# An antibody Fv against a 4Fe-4S Mo/W bis-MGD-type domain-containing protein

How does an antibody cover hydrophobic side chains without stranding the charged groups beside them? That is the problem at this site on a 4Fe-4S Mo/W bis-MGD-type domain-containing protein from the Terrabacteria group, where a helix and neighbouring loops mix aliphatic residues with carboxylates.

Target sequence: MSSNERKVTCLVCPRGCIMTVTSDLKVSGNFCARGIPYALQEVKEPKRNLTYVVKVAGKETPLPVRTDEMIAKHLIPEVVKILRQTVVQAPVAFNAVIIENVLGTGVNIISSAELK

Starting Fv: VH: QVQLVQSGAEVKKPGASVKVSCKASGYTFSDLPAHWVRQAPGQGLEWMGRIIPILDETKYAPRLQDRVTMTRDTSTSTVYMELSSLRSEDTAVYYCARGTSLPRLYWGQGTTVTVSS VL: DVVMTQSPLSLPVTLGQPASISCKSSQSLLSSNGRTLLNWFQQRPGQSPRRLIYEVSKRVSGVPDRFSGSGSGTDFTLKISRVEAEDVGVYYCMQSLQFPYTFGQGTRLEIK

A model of the two together, with the target as the first chain:
């Protein structure tokens, strides 16, 4: 068996357990059962929520936005590039879709505020 | 204002290939997904595939997978669709469509491809 | 492939009257994140298609509010509350849940 083991820090709770995931997907070092699915997802494809802001035409104050689901961590830099170039116009409803299916991920970018 | 301009009409013989271009002009973010949809004379719409230029990622309709290739040139905000081994049933108007912020799709004017012997 | 079936295929309507178009999918269009990925497109005579509705009922910016969408699961409806002359054309539903994306056959709306 390969010695390719990966260390994953659990972010499920404040304990921050340091877990080991083997190449055959066995998890150890977790304090609670919730660490197992977390560690498996982290080695397979880490995902994160994203919050950001977009420019508002004719206003100094930007509009806060967020992903409506977690998005693959490695795509976040490209999503940020898109958001830095995005300009919206009032009105914008709370939870309105700003960008549909960003980068083909099935994740929408939605407004976190109402803009009148 | 966003405009998508496609290359001109093509007449091809069976077995040839065609490459259709779709260039964004005006203020367009060249990294947004582009879709290709075709419409045979008097028929409905058929989705052919899409490309995500920033990722250079493609998905093709399984029916066309062996014959279609989609590419991009990000420096010119242009996407391409190439269809090989043309048959008479490939006669259609070929459209490109691209999204912007707030889920609106912009469409090119269409490119008529005629395949005849 | 998800089959999209529209009815009616031909819809003559009197100007100013409502119109209703049905679309059925061969499987649920509900995604795992709770969104239903059903779209409506309009193609006016001699023009490129344009999207009217996404996620069942959300109107694209600039689409008149006389257009509305409803439905869930596999059954969907596009309604036009008062048909205007400019509404003449072919209407397509489309699913964007899974590849390949697929359209219904189209419904031709005409003023009688």
């Amino acid at each position: 068996m390969s010695s390719n083991e990966r260390k994953v820090t659990c972010l499920v709770c404040p304990r921050g357990c340091i877990m080991t995931v083997t190449s055959d997907l066995k998890v150890s070092g977790n304090f609670c059962a919730r660490g197992i699915p977390y560690a498996l997802q982290e080695v397979k494809e880490p995902k994160r929520n994203l919050t950001y802001v977009v420019k508002v035409a004719g206003k100094e104050t930007p509009l806060p936005v967020r992903t409506d689901e977690m998005i693959a961590k490695h795509l976040i830099p490209e999503v940020v590039k898109i958001l830095r170039q995005t300009v919206v116009q009032a009105p914008v409803a709370f939870n309105a879709v700003i960008i549909e299916n960003v980068l083909g991920t099935g994740v929408n970018i939605i407004s976190s505020a109402e803009l009148k | 204002q966003v405009q998508l301009v496609q290359s001109g009409a093509e007449v091809k013989k069976p077995g040839a290939s065609v490459k259709v271009s779709c260039k964004a002009s005006g203020y367009t973010f060249s990294d947004l997904p582009a879709h290709w949809v075709r419409q045979a004379p008097g028929q409905g719409l058929e989705w052919m595939g899409r490309i995500i230029p920033i990722l250079d990622e493609t998905k093709y309709a399984p029916r066309l997978q062996d014959r279609v290739t989609m590419t991009r040139d990000t420096s010119t905000s242009t996407v391409y669709m190439e269809l090989s081994s043309l048959r008479s049933e490939d006669t259609a108007v070929y459209y490109c469509a691209r999204g912007t912020s707030l889920p609106r799709l912009y469409w090119g004017q269409g490119t008529t491809v005629t395949v005849s012997s | 492939d998800v089959v999209m079936t529209q009815s009616p295929l031909s819809l003559p309507v009197t100007l100013g009257q409502p119109a209703s178009i049905s679309c059925k999918s061969s499987q649920s269009l509900l995604s795992s994140n709770g969104r239903t990925l059903l779209n409506w497109f309009q193609q006016r005579p001699g023009q490129s298609p344009r999207r009217l509705i996404y996620e069942v009922s959300k109107r694209v910016s600039g689409v008149p509010d006389r257009f509305s969408g409803s439905g869930s699961g596999t059954d969907f409806t596009l309604k036009i509350s008062r048909v205007e002359a400019e509404d003449v054309g072919v209407y397509y539903c489309m699913q964007s849940l899974q590849f390949p994306y697929t359209f219904g056959q189209g419904t031709r709306l005409e003023i009688k």

All structures here are predicted, and every outcome reflects a computed rating of the interface rather than a measurement. Numbering is sequential along each chain. Binder residues carry VH or VL, and unprefixed residues are the target's.

At the start, CDR-H2 lies against Leu75, Glu78 and Leu103, while VH Leu102 in CDR-H3 pairs backbone to backbone with Ile98. VL Arg35 and VL Arg51 form salt bridges with Asp68 and Glu100, respectively.

## VL and the acidic loop

Step 1 combines VH Arg50→Glu, VL Asn33→Glu and VL Glu55→Arg, and is far inferior to the start by the score. Originally VL Asn33 rests on Glu69 and hydrogen-bonds to the Gly106 backbone, VL Glu55 bonds to Asn108, and VH Arg50 has no steady partner. The variant cannot be placed reliably. A carboxylate beside Glu69 may be repelled, but the three charge changes cannot be separated.

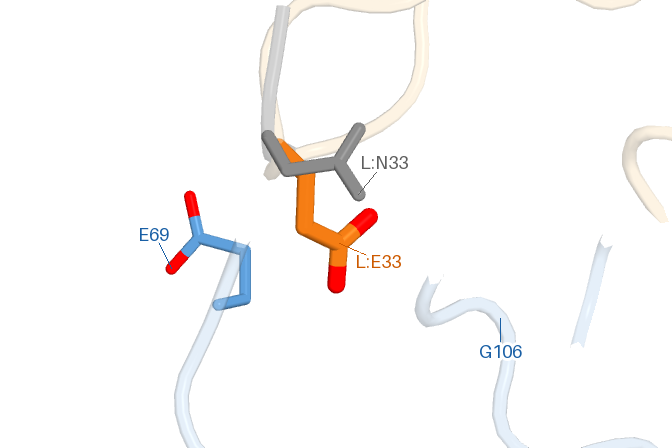
VL Asn33→Glu near Glu69 and Gly106, overlaid on the earlier pose, with the old side chain gray, the new one orange and target residues blue. Dashes in these pictures mark polar contacts in a single prediction; the text goes by what most predictions agree on, which may be fewer bonds.

Step 2 makes VH Phe29→Asn and VL Arg35→Lys, and comes out far ahead in the prediction, becoming the running best. The phenylalanine had no lasting contact, whereas VH Asn29 bonds to the Ile82 backbone and leans on Gln85. VL Lys35 keeps the arginine's Asp68 salt bridge and Gly106 backbone bond, and adds packing against Asn108. CDR-H2 also gains hydrophobic contacts, although VH Leu102 loses its packing with Ile98. Either mutation could account for the gain.

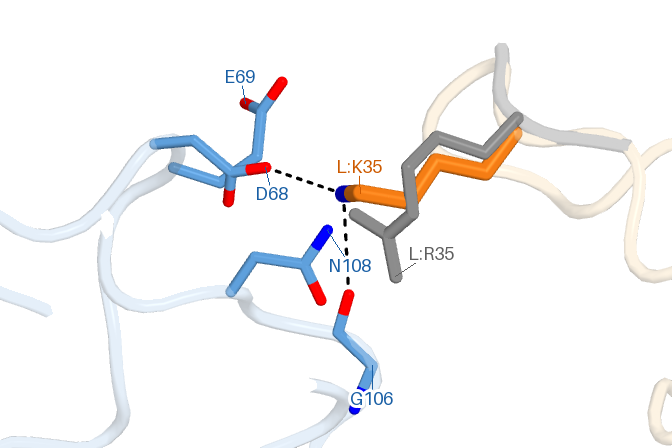
VL Arg35→Lys with Asp68, Glu69, Gly106 and Asn108, the old binder overlaid on the new pose.

With VH Leu32→Trp, VH Ser101→Phe and VL Lys35→Arg in step 3, predicted binding is much weaker. The tryptophan adds Ile99 to an existing Ile82 contact, and the phenylalanine trades a Val87 backbone bond for packing against Ile98. Meanwhile the arginine gives up Asn108, VH Asn29 loses its Ile82 bond, and VH Leu55 leaves Leu103. The large rings may be making their contacts at their neighbours' expense.

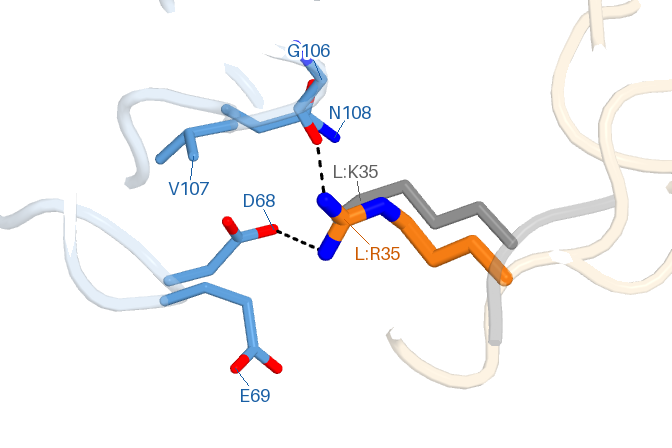
VL Lys35→Arg beside Asp68, Glu69, Gly106, Val107 and Asn108.

## The VH loops, the helix and the stretch around Ile98

Step 4 introduces VH Asn29→Ser, VH Asp31→Val and VH Ile54→Asn, and falls far behind in the prediction. All three positions face the helix: VH Asn29 bonds to Ile82, VH Asp31 grazes Ile82 and Gln85, and VH Ile54 covers Glu78, Lys81 and Ile82. No dependable arrangement emerges afterwards. One plausible cost is putting a polar amide where hydrocarbon was packed.

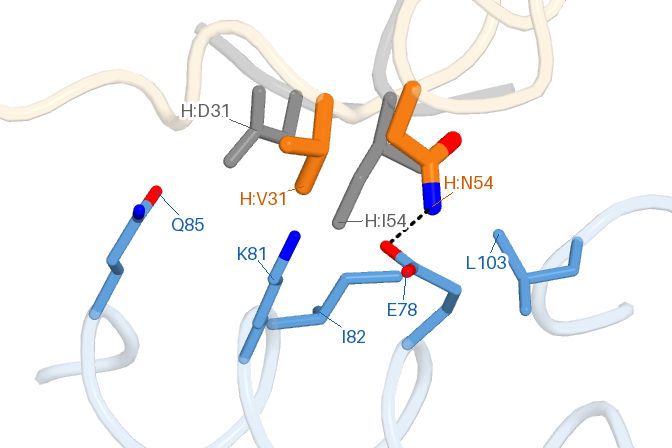
VH Ile54→Asn and VH Asp31→Val with Glu78, Lys81, Ile82, Gln85 and Leu103.

In step 5, VH Pro103→Gly with VL Tyr101→His is inferior by the score. The proline sat against Val97 and Glu100, while glycine only brushes Val97. The histidine loses the tyrosine's faint contact with Asn101, and both VH Tyr27 and VH Ser101 let go of Val87. New packing between VL Tyr54 and Glu100 apparently does not compensate.

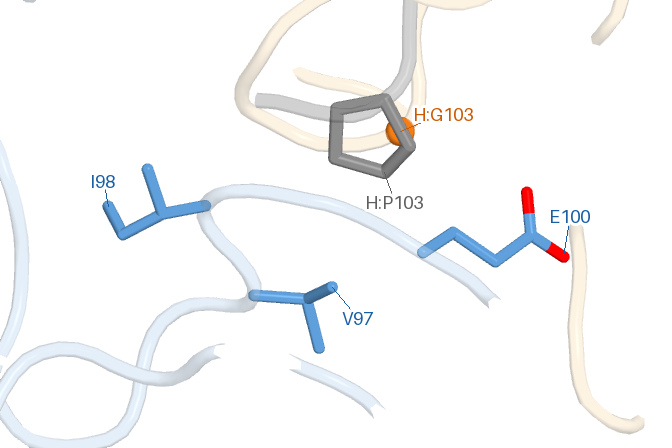
VH Pro103→Gly beside Val97, Ile98 and Glu100.

Step 6 brings VH Leu55→Pro, VH Leu102→Arg and VL Gln27→Tyr, and predicted binding is weaker. The Fv sits differently, with VH Arg102 bridging to Asp68 and Glu69 and bonding to Gly106 instead of pairing with Ile98. VH Pro55 abandons Leu75, Glu78 and Leu103, and VL position 27 stays out of contact. New salt bridges need not repay the loss of packing and backbone pairing.

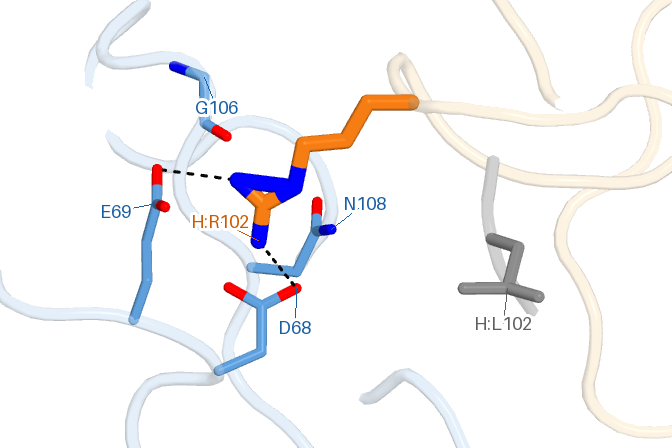
VH Leu102→Arg with Asp68, Glu69, Gly106 and Asn108, the old binder overlaid on the new pose.

VH Leu102→Tyr, VL Asn33→Thr and VL Lys35→Asn leave step 7 far behind in the prediction. The old residues supplied the Ile98 pairing, the bonds to Gly106 and the Asp68 salt bridge. A short, neutral asparagine cannot reproduce that bridge, but the modelled complex is too uncertain to show what fails.

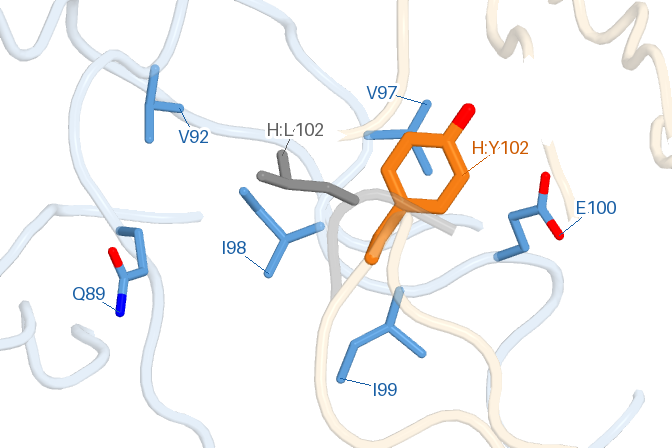
VH Leu102→Tyr among Gln89, Val92, Val97, Ile98, Ile99 and Glu100.

Step 8 combines VH Ile54→Leu, VH Ser101→Val and VH Pro103→Gly, and is superior by the score, so all three are carried forward. VH Leu54 keeps Glu78 and Ile82 and exchanges Lys81 for Leu103. VH Val101 replaces the serine's Val87 backbone bond with packing against Val88 and Ile98. Glycine again gives up most of the proline's contact, as in step 5, so better aliphatic packing is the likelier explanation, though no mutation is isolated.

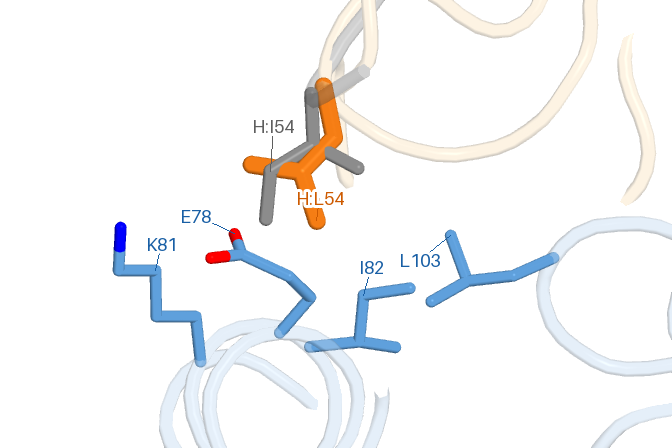
VH Ile54→Leu with Glu78, Lys81, Ile82 and Leu103.

## CDR-H3 and VL around Val97 and Asn108

Step 9 pairs VH Gly103→Val with VL Glu55→Arg, and predicted binding is far weaker than for the new running best. The glycine skimmed Val97, and VL Glu55 bonded to Asn108 while lying near Glu100. Reversing that charge looks attractive on paper, yet neither variant containing this arginine docks convincingly. Both carry other mutations, so it remains only a suspect.

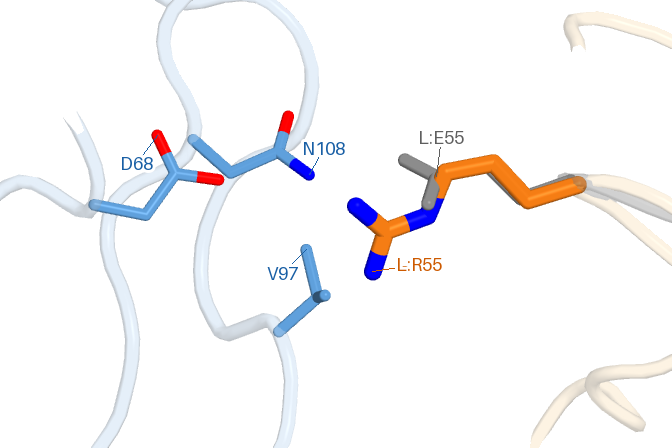
VL Glu55→Arg near Asp68, Val97 and Asn108, overlaid on the earlier pose.

In step 10, VH Gly103→Tyr and VL Lys35→Phe prove greatly inferior by the score. There is no trustworthy structure to inspect, but a phenyl ring can supply neither the lysine's charge to Asp68 nor its hydrogen bond to Gly106. Tyrosine may also crowd the space beside Val97.

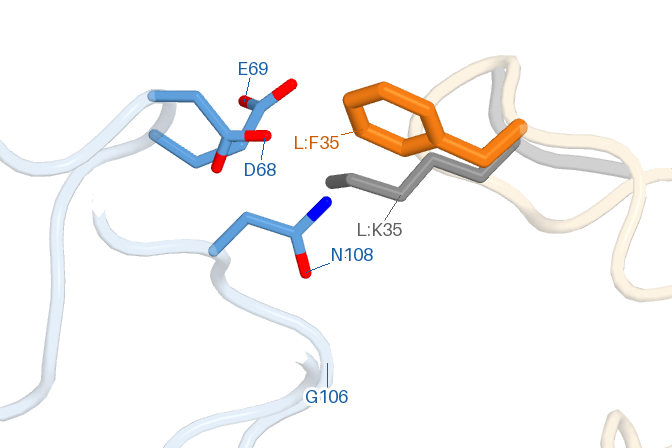
VL Lys35→Phe near Asp68, Glu69, Gly106 and Asn108, overlaid on the earlier pose.

## The helix face and CDR-H3

Step 11 makes VH Asp31→Thr and VH Thr100→Ile, and comes out about level in the prediction, leaving step 8 as the running best. Before and after, VH position 31 only grazes Ile82 and Gln85, and VH position 100 only grazes Ile98. Nearby, VH Asn29 gains a bond to Thr86 while VH Leu32 slips off Ile82.

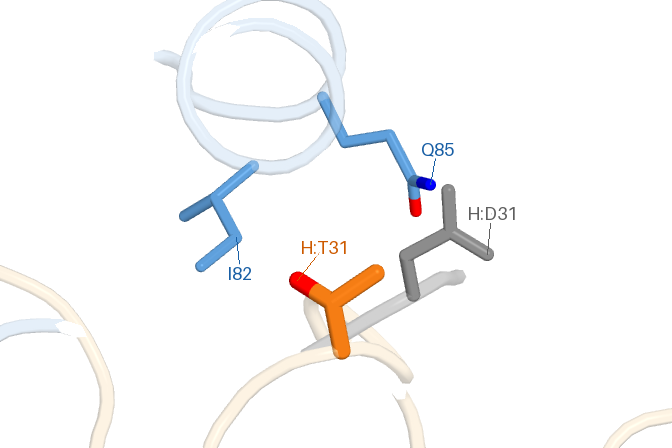
VH Asp31→Thr beside Ile82 and Gln85.

With VH Asp31→Leu, VH Thr100→Val and VL Tyr54→His in step 12, predicted binding is essentially unchanged, and none is kept. VH Leu31 now settles against Lys81, Ile82 and Gln85, but VH Leu32 shifts from Ile82 to Ile99 and VH Leu55 loses Glu78, so packing seems merely redistributed. VH Val100 stays marginal, and VL His54 preserves the Val97 contact.

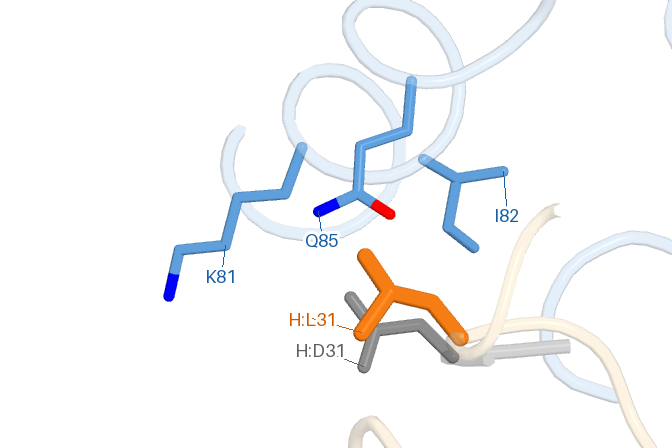
VH Asp31→Leu with Lys81, Ile82 and Gln85.

Step 13, VH Asn29→Val with VH Leu54→Arg, comes out behind in the prediction. The valine loses the Ile82 backbone bond. The arginine retains the leucine's partners and forms a salt bridge with Glu78, but it also approaches Lys81, and VH Leu55 loses Glu78. Repulsion from that lysine may offset the new bridge.

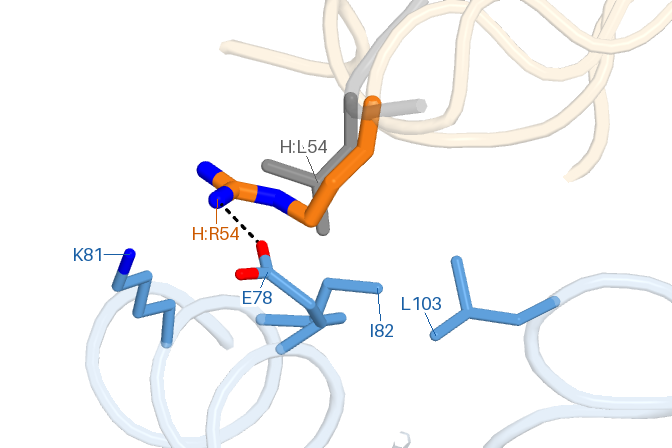
VH Leu54→Arg with Glu78, Lys81, Ile82 and Leu103.

VH Asn29→Met and VH Leu102→Gln make step 14 comparable to the running best by the score, and are not retained. Methionine also loses the Ile82 bond, while VH Asp31 gains one to Gln85. This hints that the Ile82 bond is dispensable and that arginine was the larger problem in step 13. VH Gln102 swaps packing against Val92 and Ile98 for Val88 and a bond to the Gln89 backbone, yet its own backbone stays paired with Ile98.

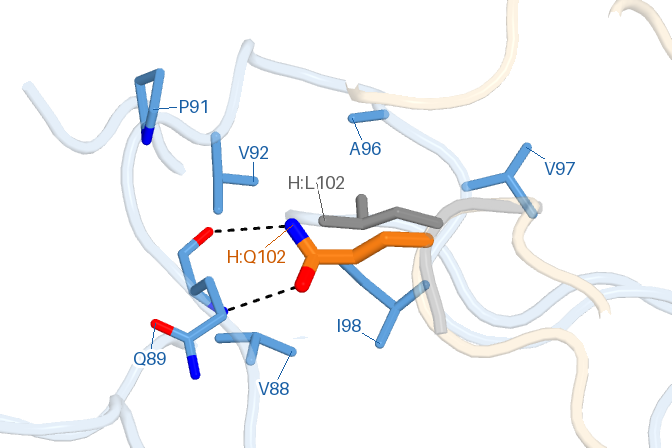
VH Leu102→Gln among Val88, Gln89, Val92, Ile98 and their neighbours.

Step 15 introduces VH Asp31→Ser and VH Glu57→Asp, and predicted binding holds steady, so the running best stands. Serine turns a glancing contact into a hydrogen bond with Gln85, perhaps worth little where water can serve equally well. Neither acid at VH position 57 engages the target consistently.

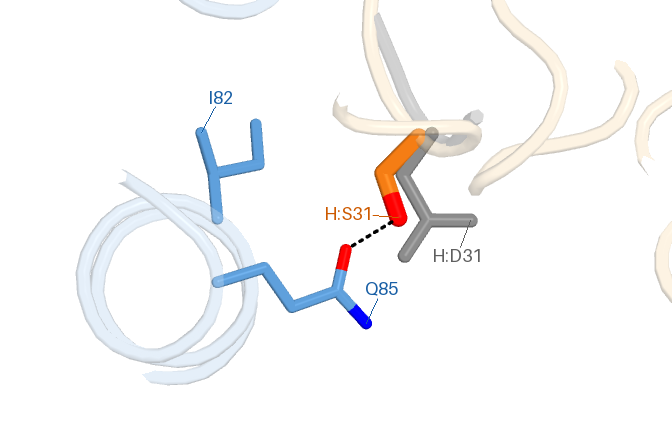
VH Asp31→Ser beside Ile82 and Gln85.

Step 16 makes VH Gly99→His and VH Thr100→Gly, and comes out ahead in the prediction to become the running best. The histidine lightly touches Glu100 where glycine had no steady contact, and VH Gly100 brushes Ile98 as the threonine did. VH Asn29 moves its bond from Ile82 to Thr86, and VL Glu55 no longer lies close to Glu100. That charge relief also occurs without benefit in step 12, so the contacts do not really explain the gain.

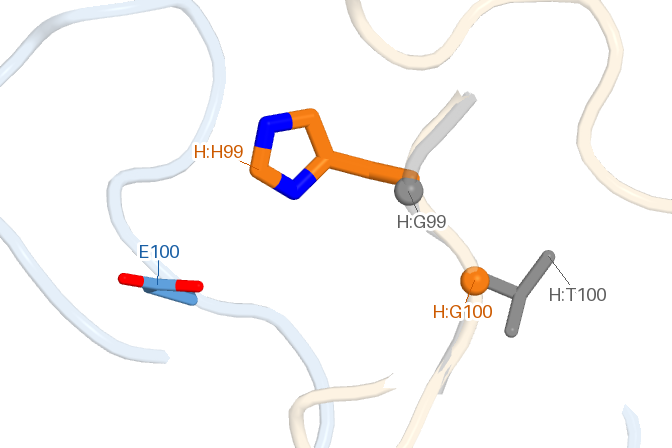
VH Thr100→Gly and VH Gly99→His near Glu100.

In step 17, VH Asn29→Leu with VH Ser30→Ala roughly ties by the score and is not adopted. Leucine replaces the Thr86 hydrogen bond with packing against Gln85 and Thr86, alanine drops a faint Gln85 contact, and VH Leu32 picks up Ile99. This edge appears to accept either polar or nonpolar contact.

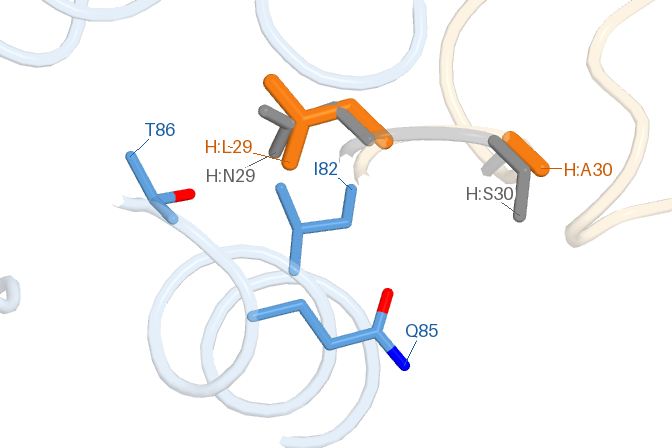
VH Asn29→Leu and VH Ser30→Ala with Ile82, Gln85 and Thr86.

## The interface as a whole

The overall best is the design from step 16, which also carries the mutations of steps 2 and 8. It is far superior to the start by the score, and its interface is predicted with confidence.

Final Fv: VH: QVQLVQSGAEVKKPGASVKVSCKASGYTNSDLPAHWVRQAPGQGLEWMGRIIPLLDETKYAPRLQDRVTMTRDTSTSTVYMELSSLRSEDTAVYYCARHGVLGRLYWGQGTTVTVSS VL: DVVMTQSPLSLPVTLGQPASISCKSSQSLLSSNGKTLLNWFQQRPGQSPRRLIYEVSKRVSGVPDRFSGSGSGTDFTLKISRVEAEDVGVYYCMQSLQFPYTFGQGTRLEIK

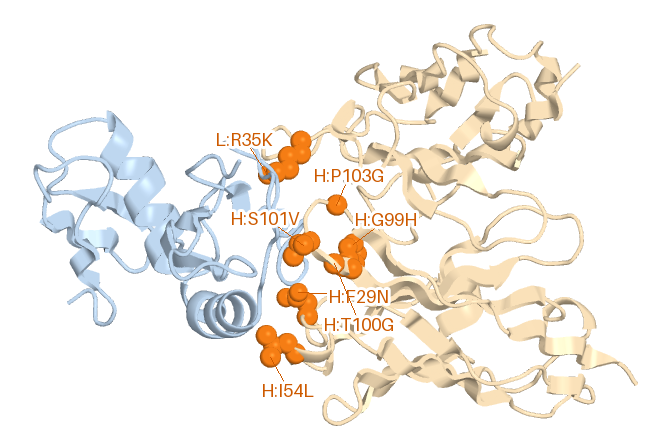
The final complex, with the target pale blue, the binder pale orange and side chains that differ from the start as orange spheres.

The predictions favor aliphatic packing from VH. VH Leu32 covers Ile82, VH Ile52 and VH Leu55 cover Leu103, and VH Leu54 spans both. In CDR-H3, VH Val101 lies against Ile98 and VH Leu102 pairs with its backbone, an interaction that seems to matter more than the leucine itself. VH His99 and VH Gly100 are favored as a pair, for unclear reasons.

From VL, the predictions favor well-placed polar groups: VL Lys35 for Asp68 and Gly106, VL Asn33 for Gly106, and VL Glu55 for Asn108. Every variant that replaces the lysine falls far behind, though always alongside other mutations. The salt bridge from VL Arg51 to Glu100 is present at both start and finish but goes untested.

VH positions 29 and 31 tolerate several side chains. The changes to avoid, judging from combined mutations, are polar or charged residues at VH 54, proline at VH 55, aromatic bulk at VH 32 or VH 101 to 103, an acid at VL 33, and arginine at VH 102 or VL 55.